Interviewer: How does a binder grip a patch of loops where exposed tryptophans lie among aspartates, so that greasy rings and negative charges must be met together? The target is a DUF2442 domain-containing protein from Bacteroidales, possibly just one domain of it, and the binder is a nanobody, numbered sequentially.

Target sequence: MMKLIWVTDAKVCNGYELLVTFNDGCRNIFDCRILLEGGNALYEPLQDAKAFKEIALDGWTVTWKDGTIDVAPEFLYEKGIPVE

Starting nanobody: EVQLVESGGGVVQPGGSLRLSCVASRIDFSILVLAWYRQTPGNQRDWLATIINEDDIAYADSVKGRFTVSRDNAKNTVYLQMNSLRPEDTALYYCRDKVFNYWGQGTLVTVSS

Structure prediction before any mutation:
């Protein structure tokens, strides 16, 4: 019933933004400062700009640190801004 | 509460094969997105593979071509077939549910002559 959304591509953009492409073809700009300023200690290593830029995909979503840090694809989808 | 249990680890010689299993309970297995990770002492867990469904599968470059993930929804089980094993594959192997973020306890694989 529910449509499953996952990330198929991602690129680091200006500052702490990601350009994220989803399995439905939609693309969003997501401002990761939401994660860094949200009080969740999981994301504290990404305060380092070099660490932030080293993204990867695990087939489901955007990850950092060889998959130990990730963000839910629905969060990127719901809280990102569609690219016109 | 989702419960994930890995099994199938053991001691194997270089070049050998092992098949790991991860059985999920207390949830409809068909809604899970499952991934395999491994961890060596003193290091973080490394992502190895993700299976969303039979057609949407991803592998880390380090294991591509040697490891194969599959799932059997009737048995609530995901498998990791590991071939051409090397000493650097020695690790504790975990399965993880990416939807609800549950982890198994891990199963130890030792590749040693």
């Amino acid at each position: 019933m529910m449509k499953l959304i996952w990330v198929t591509d991602a690129k680091v953009c200006n500052g702490y933004e990601l350009l994220v492409t989803f399995n439905d073809g939609c693309r969003n700009i997501f401002d990761c400062r939401i994660l860094l300023e949200g009080g969740n200690a999981l994301y504290e290593p990404l305060q380092d700009a070099k660490a932030f830029k080293e993204i990867a995909l695990d087939g489901w979503t955007v990850t950092w640190k060889d998959g130990t840090i990730d963000v839910a694809p629905e969060f990127l989808y719901e809280k990102g801004i569609p690219v016109e | 509460e989702v419960q994930l249990v890995e099994s199938g680890g053991g001691v194997v010689q270089p070049g050998g094969s092992l098949r790991l299993s991860c059985v999920a309970s207390r949830i409809d297995f068909s809604i899970l997105v499952l991934a395999w990770y491994r961890q060596t002492p003193g290091n973080q867990r490394d992502w190895l593979a993700t299976i969303i469904n039979e057609d949407d599968i991803a592998y880390a470059d380090s294991v591509k071509g040697r490891f194969t993930v599959s799932r059997d929804n009737a048995k609530n089980t995901v498998y990791l077939q590991m071939n051409s094993l090397r000493p650097e594959d020695t690790a504790l192997y975990y399965c993880r549910d990416k939807v609800f973020n549950y982890w198994g306890q891990g199963t130890l694989v030792t590749v040693s002559s």

Designer: At the start, the binder's V33, I52 and D56 cover the target's tryptophans, W6 and W60, while its R96 and K98 meet the target's aspartates. All structures and outcomes here are computed rather than measured, so the effects on binding may be mistaken.

Interviewer: The first step is L34A, at a CDR1 residue with no lasting target contact. What happens?

Designer: It scores above the start and becomes the best design so far. A34 makes no lasting contact either, but the binder's V99 now rests on the target's W60. The smaller side chain may let the loops settle differently.

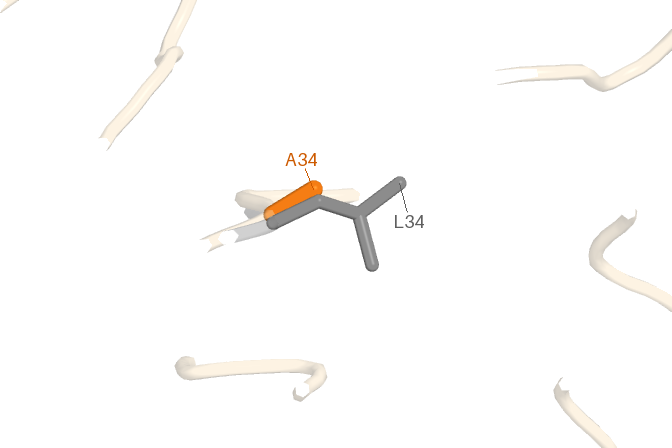
L34A, with no target residue near enough to draw; close-ups show old side chains in gray, new ones in orange and target residues in blue. Each close-up shows one of several predicted models, with close polar atoms joined by dashes; the description keeps to bonds found in a majority of the models.

Interviewer: With A34 in place, what about A58G in CDR2? The alanine only grazes the target's D58 and G59.

Designer: That is a poorer predicted binder, so alanine stays. Glycine loses even that light touch and may loosen the backbone.

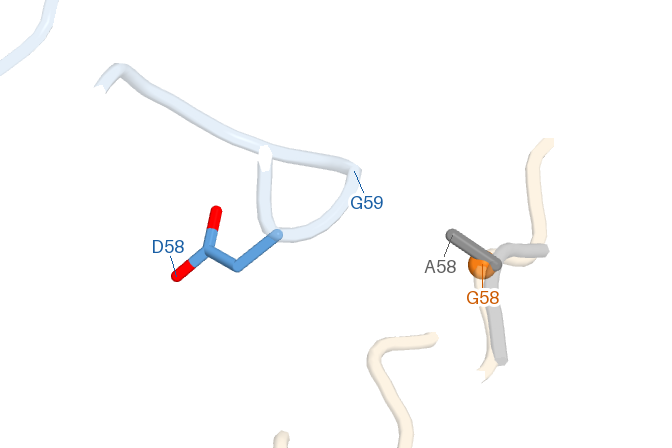
A58G beside the target's D58 and G59.

Interviewer: R96 in CDR3 forms a salt bridge with the target's D70. How does R96K fare?

Designer: It scores far below the best design so far. Lysine hardly reaches D70, and the binder docks differently. Positive charge alone seems insufficient; arginine's reach and broad hydrogen-bonding tip probably matter.

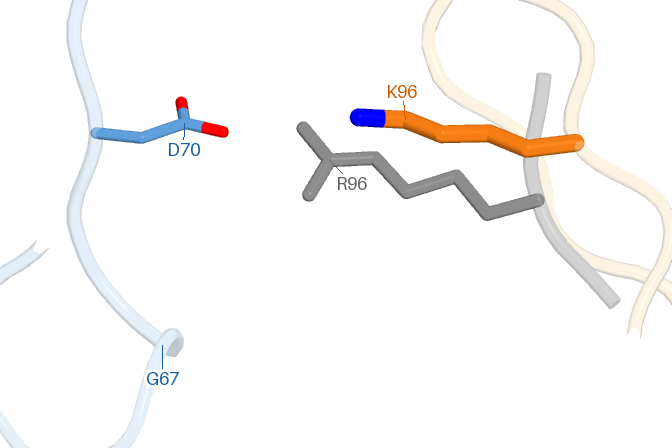
R96K with the target's G67 and D70.

Interviewer: And V33F, where the CDR1 valine lies against the target's W60?

Designer: It is far inferior by the score, and no reliable binding pose emerges. The phenyl ring is probably too bulky for the space beside W60.

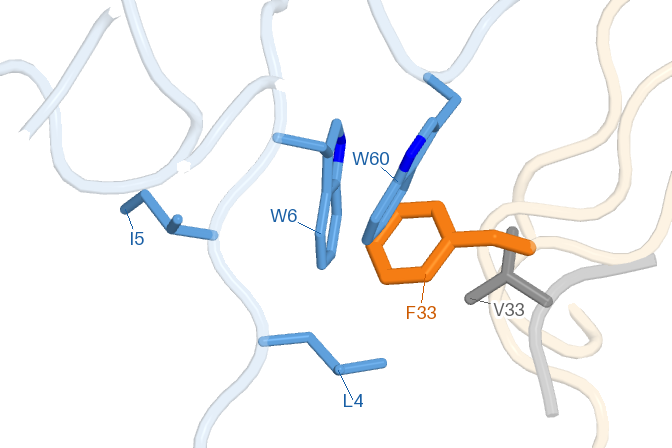
V33F overlaid on the earlier pose, with the target's L4, W6 and W60.

Interviewer: Next come T50D and I52V in CDR2. T50 hydrogen-bonds to the backbone of the target's D58, and I52 contacts both target tryptophans.

Designer: The pair gives a much poorer predicted binder, with no dependable placement. Aspartate brings negative charge toward D58, and valine offers the rings less surface. Either could be responsible.

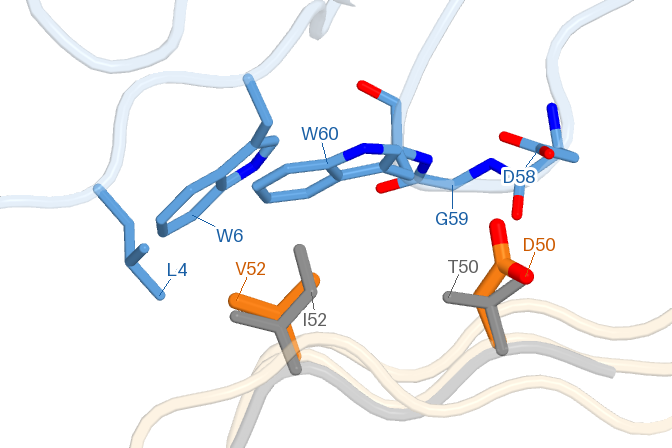
T50D and I52V overlaid on the earlier pose, with the target's W6, D58 and W60.

Interviewer: What does I31M do? This CDR1 isoleucine sits against the target's M2.

Designer: It scores about level, and isoleucine is retained. Methionine touches the target's L4 as well as M2, but its flexibility may offset the added contact.

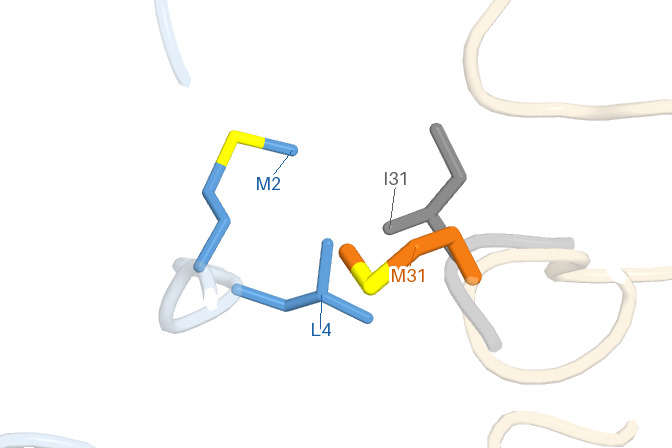
I31M with the target's M2 and L4.

Interviewer: Take A58N, back at the alanine that brushes the target's D58 and G59.

Designer: This scores below the best design so far. Asparagine settles against G59, but may pay for shedding water without gaining a hydrogen bond.

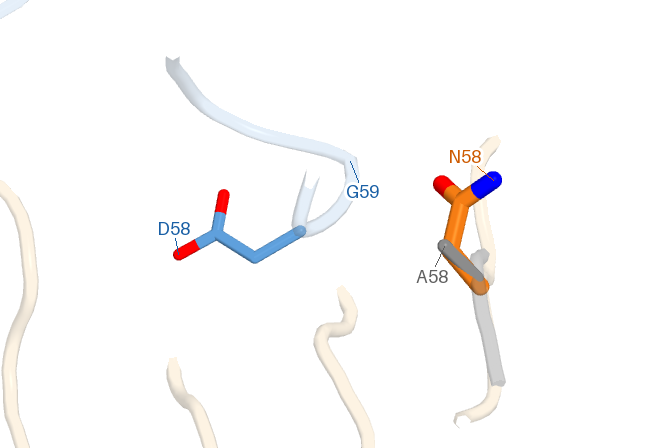
A58N near the target's D58 and G59.

Interviewer: The binder's V33 and V99 both lean on the target's W60. How about V33L with V99F?

Designer: By the score, that is far inferior, and the prediction finds no convincing pose. Crowding around W60 is plausible and would fit V33F, though neither edit is isolated here.

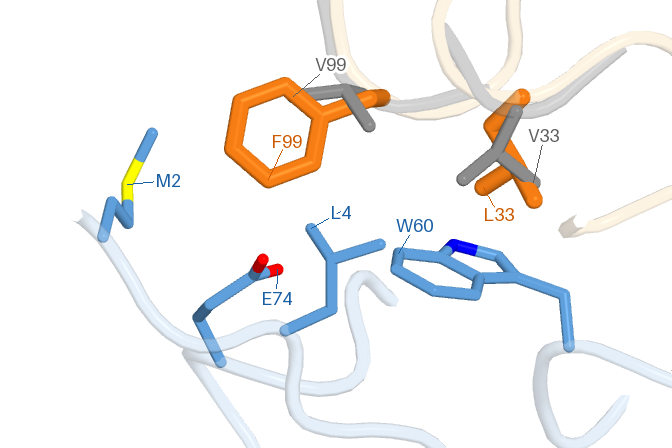
V33L and V99F with the target's M2, L4, W60 and E74.

Interviewer: Now I52L and K98R. I52 touches both target tryptophans, while K98 in CDR3 bridges to the target's D58 and D70 and lies along W60.

Designer: The result is a poorer predicted binder, in a different pose. L52 merely skims the target's L4, and R98 keeps W60 but loses the salt bridges. Shape seems to matter even when chemical class is preserved, although the blame cannot be divided.

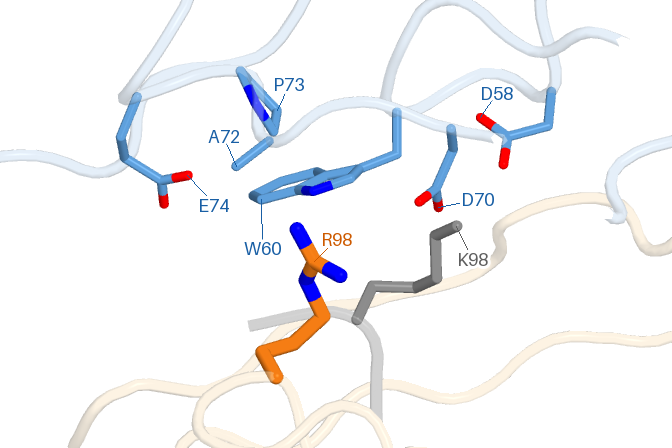
K98R with the target's D58, W60 and D70.

Interviewer: What of T50P with N53D? T50 has its hydrogen bond to the target's D58 backbone, and N53 in CDR2 lightly touches the target's W6.

Designer: Together they score far below the best design so far, without a trustworthy pose. Proline removes the hydroxyl and may distort the strand, while aspartate adds charge near an acidic surface. Both could contribute.

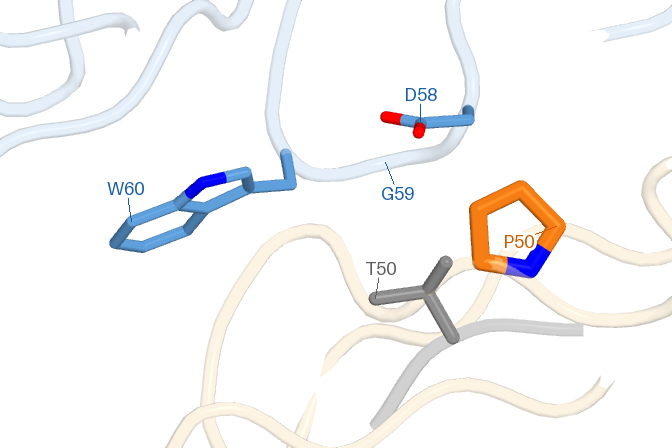
T50P overlaid on the earlier pose, with the target's D58, G59 and W60.

Interviewer: And T50G alone, at that same hydrogen-bonding threonine?

Designer: It is inferior by the score. Glycine makes no stable contact, and the binder's D56 leaves the target's W6, although its R45 gains a backbone hydrogen bond to the target's T68. The threonine probably helps hold CDR2 in position.

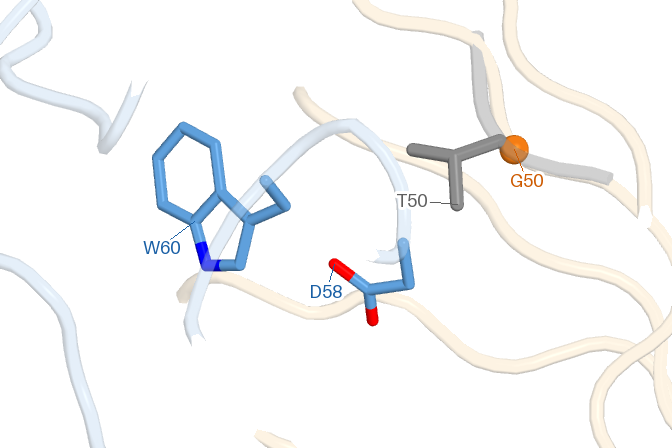
T50G with the target's D58 and W60.

Interviewer: Consider R96S with K98S. Both old residues pair with the target's D70, and K98 also meets D58 and W60.

Designer: This is a far poorer predicted binder, and its placement is unresolved. Serines are short and neutral, so the aspartates presumably go without partners.

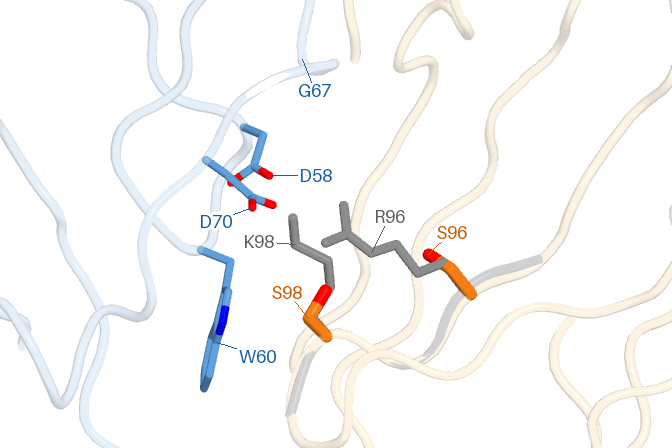
R96S and K98S overlaid on the earlier pose, with the target's D58, W60 and D70.

Interviewer: How does A58L compare, given the alanine's faint contact with the target's D58 and G59?

Designer: It scores below the best design so far. Leucine presses against both residues, and the binder's Q44 gains a hydrogen bond to the target's T68, so the contacts don't explain the drop. With glycine and asparagine also behind, alanine may simply fit the local structure.

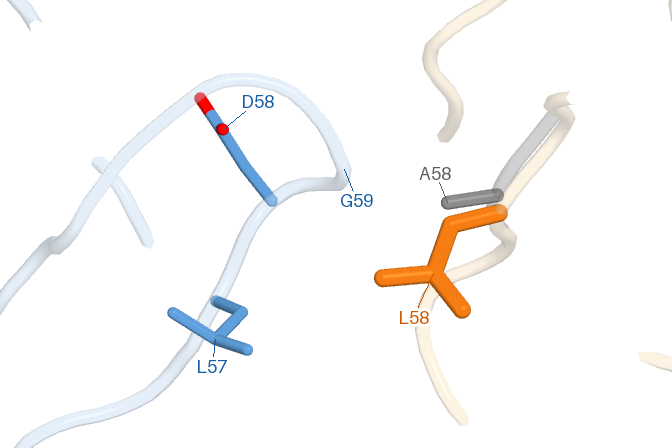
A58L with the target's L57, D58 and G59.

Interviewer: Then R96Y, at the arginine paired with the target's D70?

Designer: The score rates it inferior. Tyrosine finds no lasting contact. The binder's W47 also loses its backbone hydrogen bond with the target's D66, and its D46 no longer sits near that like charge. As with lysine, the missing salt bridge is the likely cause.

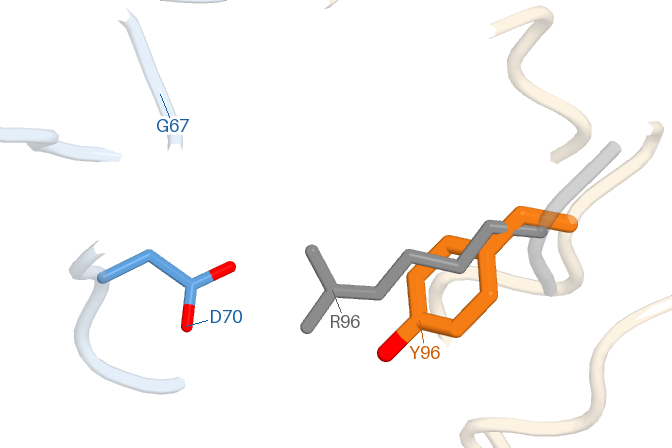
R96Y near the target's G67 and D70.

Interviewer: What about D55E with D56N in CDR2? D55 has no persistent target contact, and D56 rests on the target's W6.

Designer: The pair is superior by the score and joins A34 in the best design so far. E55 stays free of the target, N56 keeps W6, and the binder's R45 gains a backbone hydrogen bond to the target's T68. A neutral amide may suit the ring better than a carboxylate, but neither edit can be credited alone.

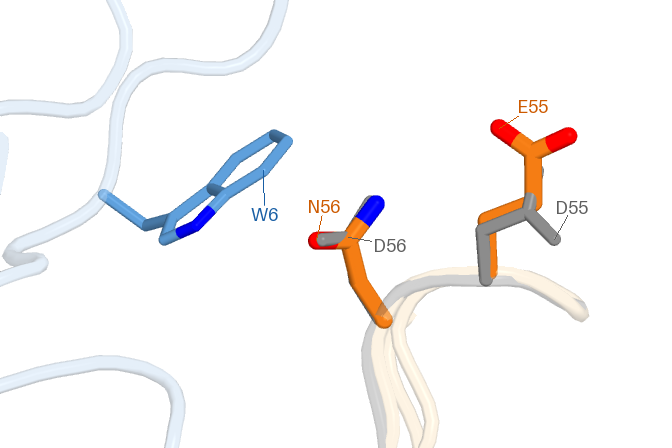
D55E and D56N with the target's W6.

Interviewer: From there, V33K with R96K? V33 contacts the target's W60, and R96 bridges to its D70.

Designer: That scores far below the best design so far and is dropped. The pose shifts: K33 still touches W60, but K96 trades the salt bridge for a hydrogen bond to the target's G67 backbone. The binder's W47 gains one to the target's D58 backbone, while its I31 leaves M2 and its Q44 and R45 leave T68. R96K alone was already costly, so V33K's share is unclear.

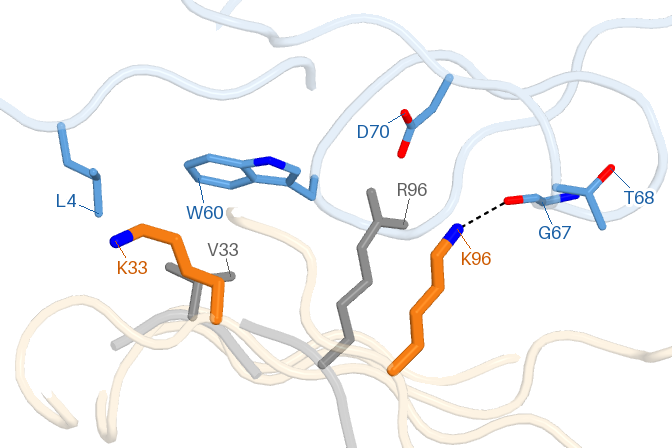
V33K and R96K with the target's L4, W60, G67, T68 and D70.

Interviewer: Which design comes out on top?

Designer: The one carrying L34A, D55E and D56N. It is a far better predicted binder than the start, with a confidently modelled interface.

Final nanobody: EVQLVESGGGVVQPGGSLRLSCVASRIDFSILVAAWYRQTPGNQRDWLATIINEENIAYADSVKGRFTVSRDNAKNTVYLQMNSLRPEDTALYYCRDKVFNYWGQGTLVTVSS

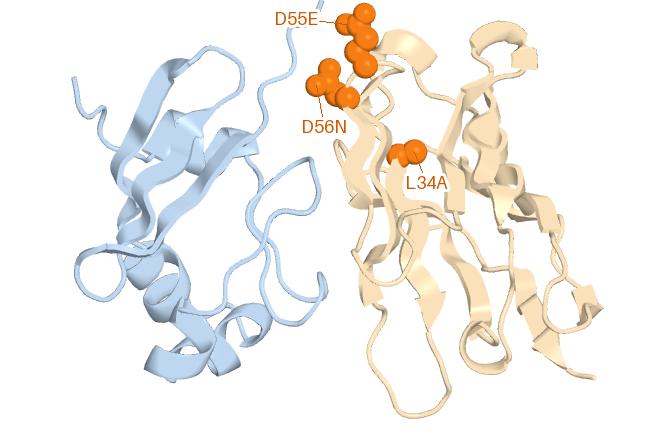
The final complex, with the target pale blue, the binder pale orange and side chains that differ from the start as orange spheres.

Interviewer: So what does this target want from a binder?

Designer: The predictions favor arginine at binder position 96 for the target's D70, and lysine at 98 for D58, D70 and W60. They favor compact, branched hydrophobics on the tryptophans, namely V33, I52 and V99, and threonine at 50 for the target's D58 backbone, though the evidence for 52, 98 and 99 comes from paired edits. The binder's framework adds support, with Q44 and R45 at the target's T68 and W47 at its D58 and D66.

Around that core, the predictions prefer alanine at binder positions 34 and 58 and the pair E55 and N56, and they accept isoleucine or methionine at 31. They argue against bulk beside the target's W60, losing the hydroxyl at 50, exchanging arginine and lysine as though they were equivalent, and assuming that more contact means better binding.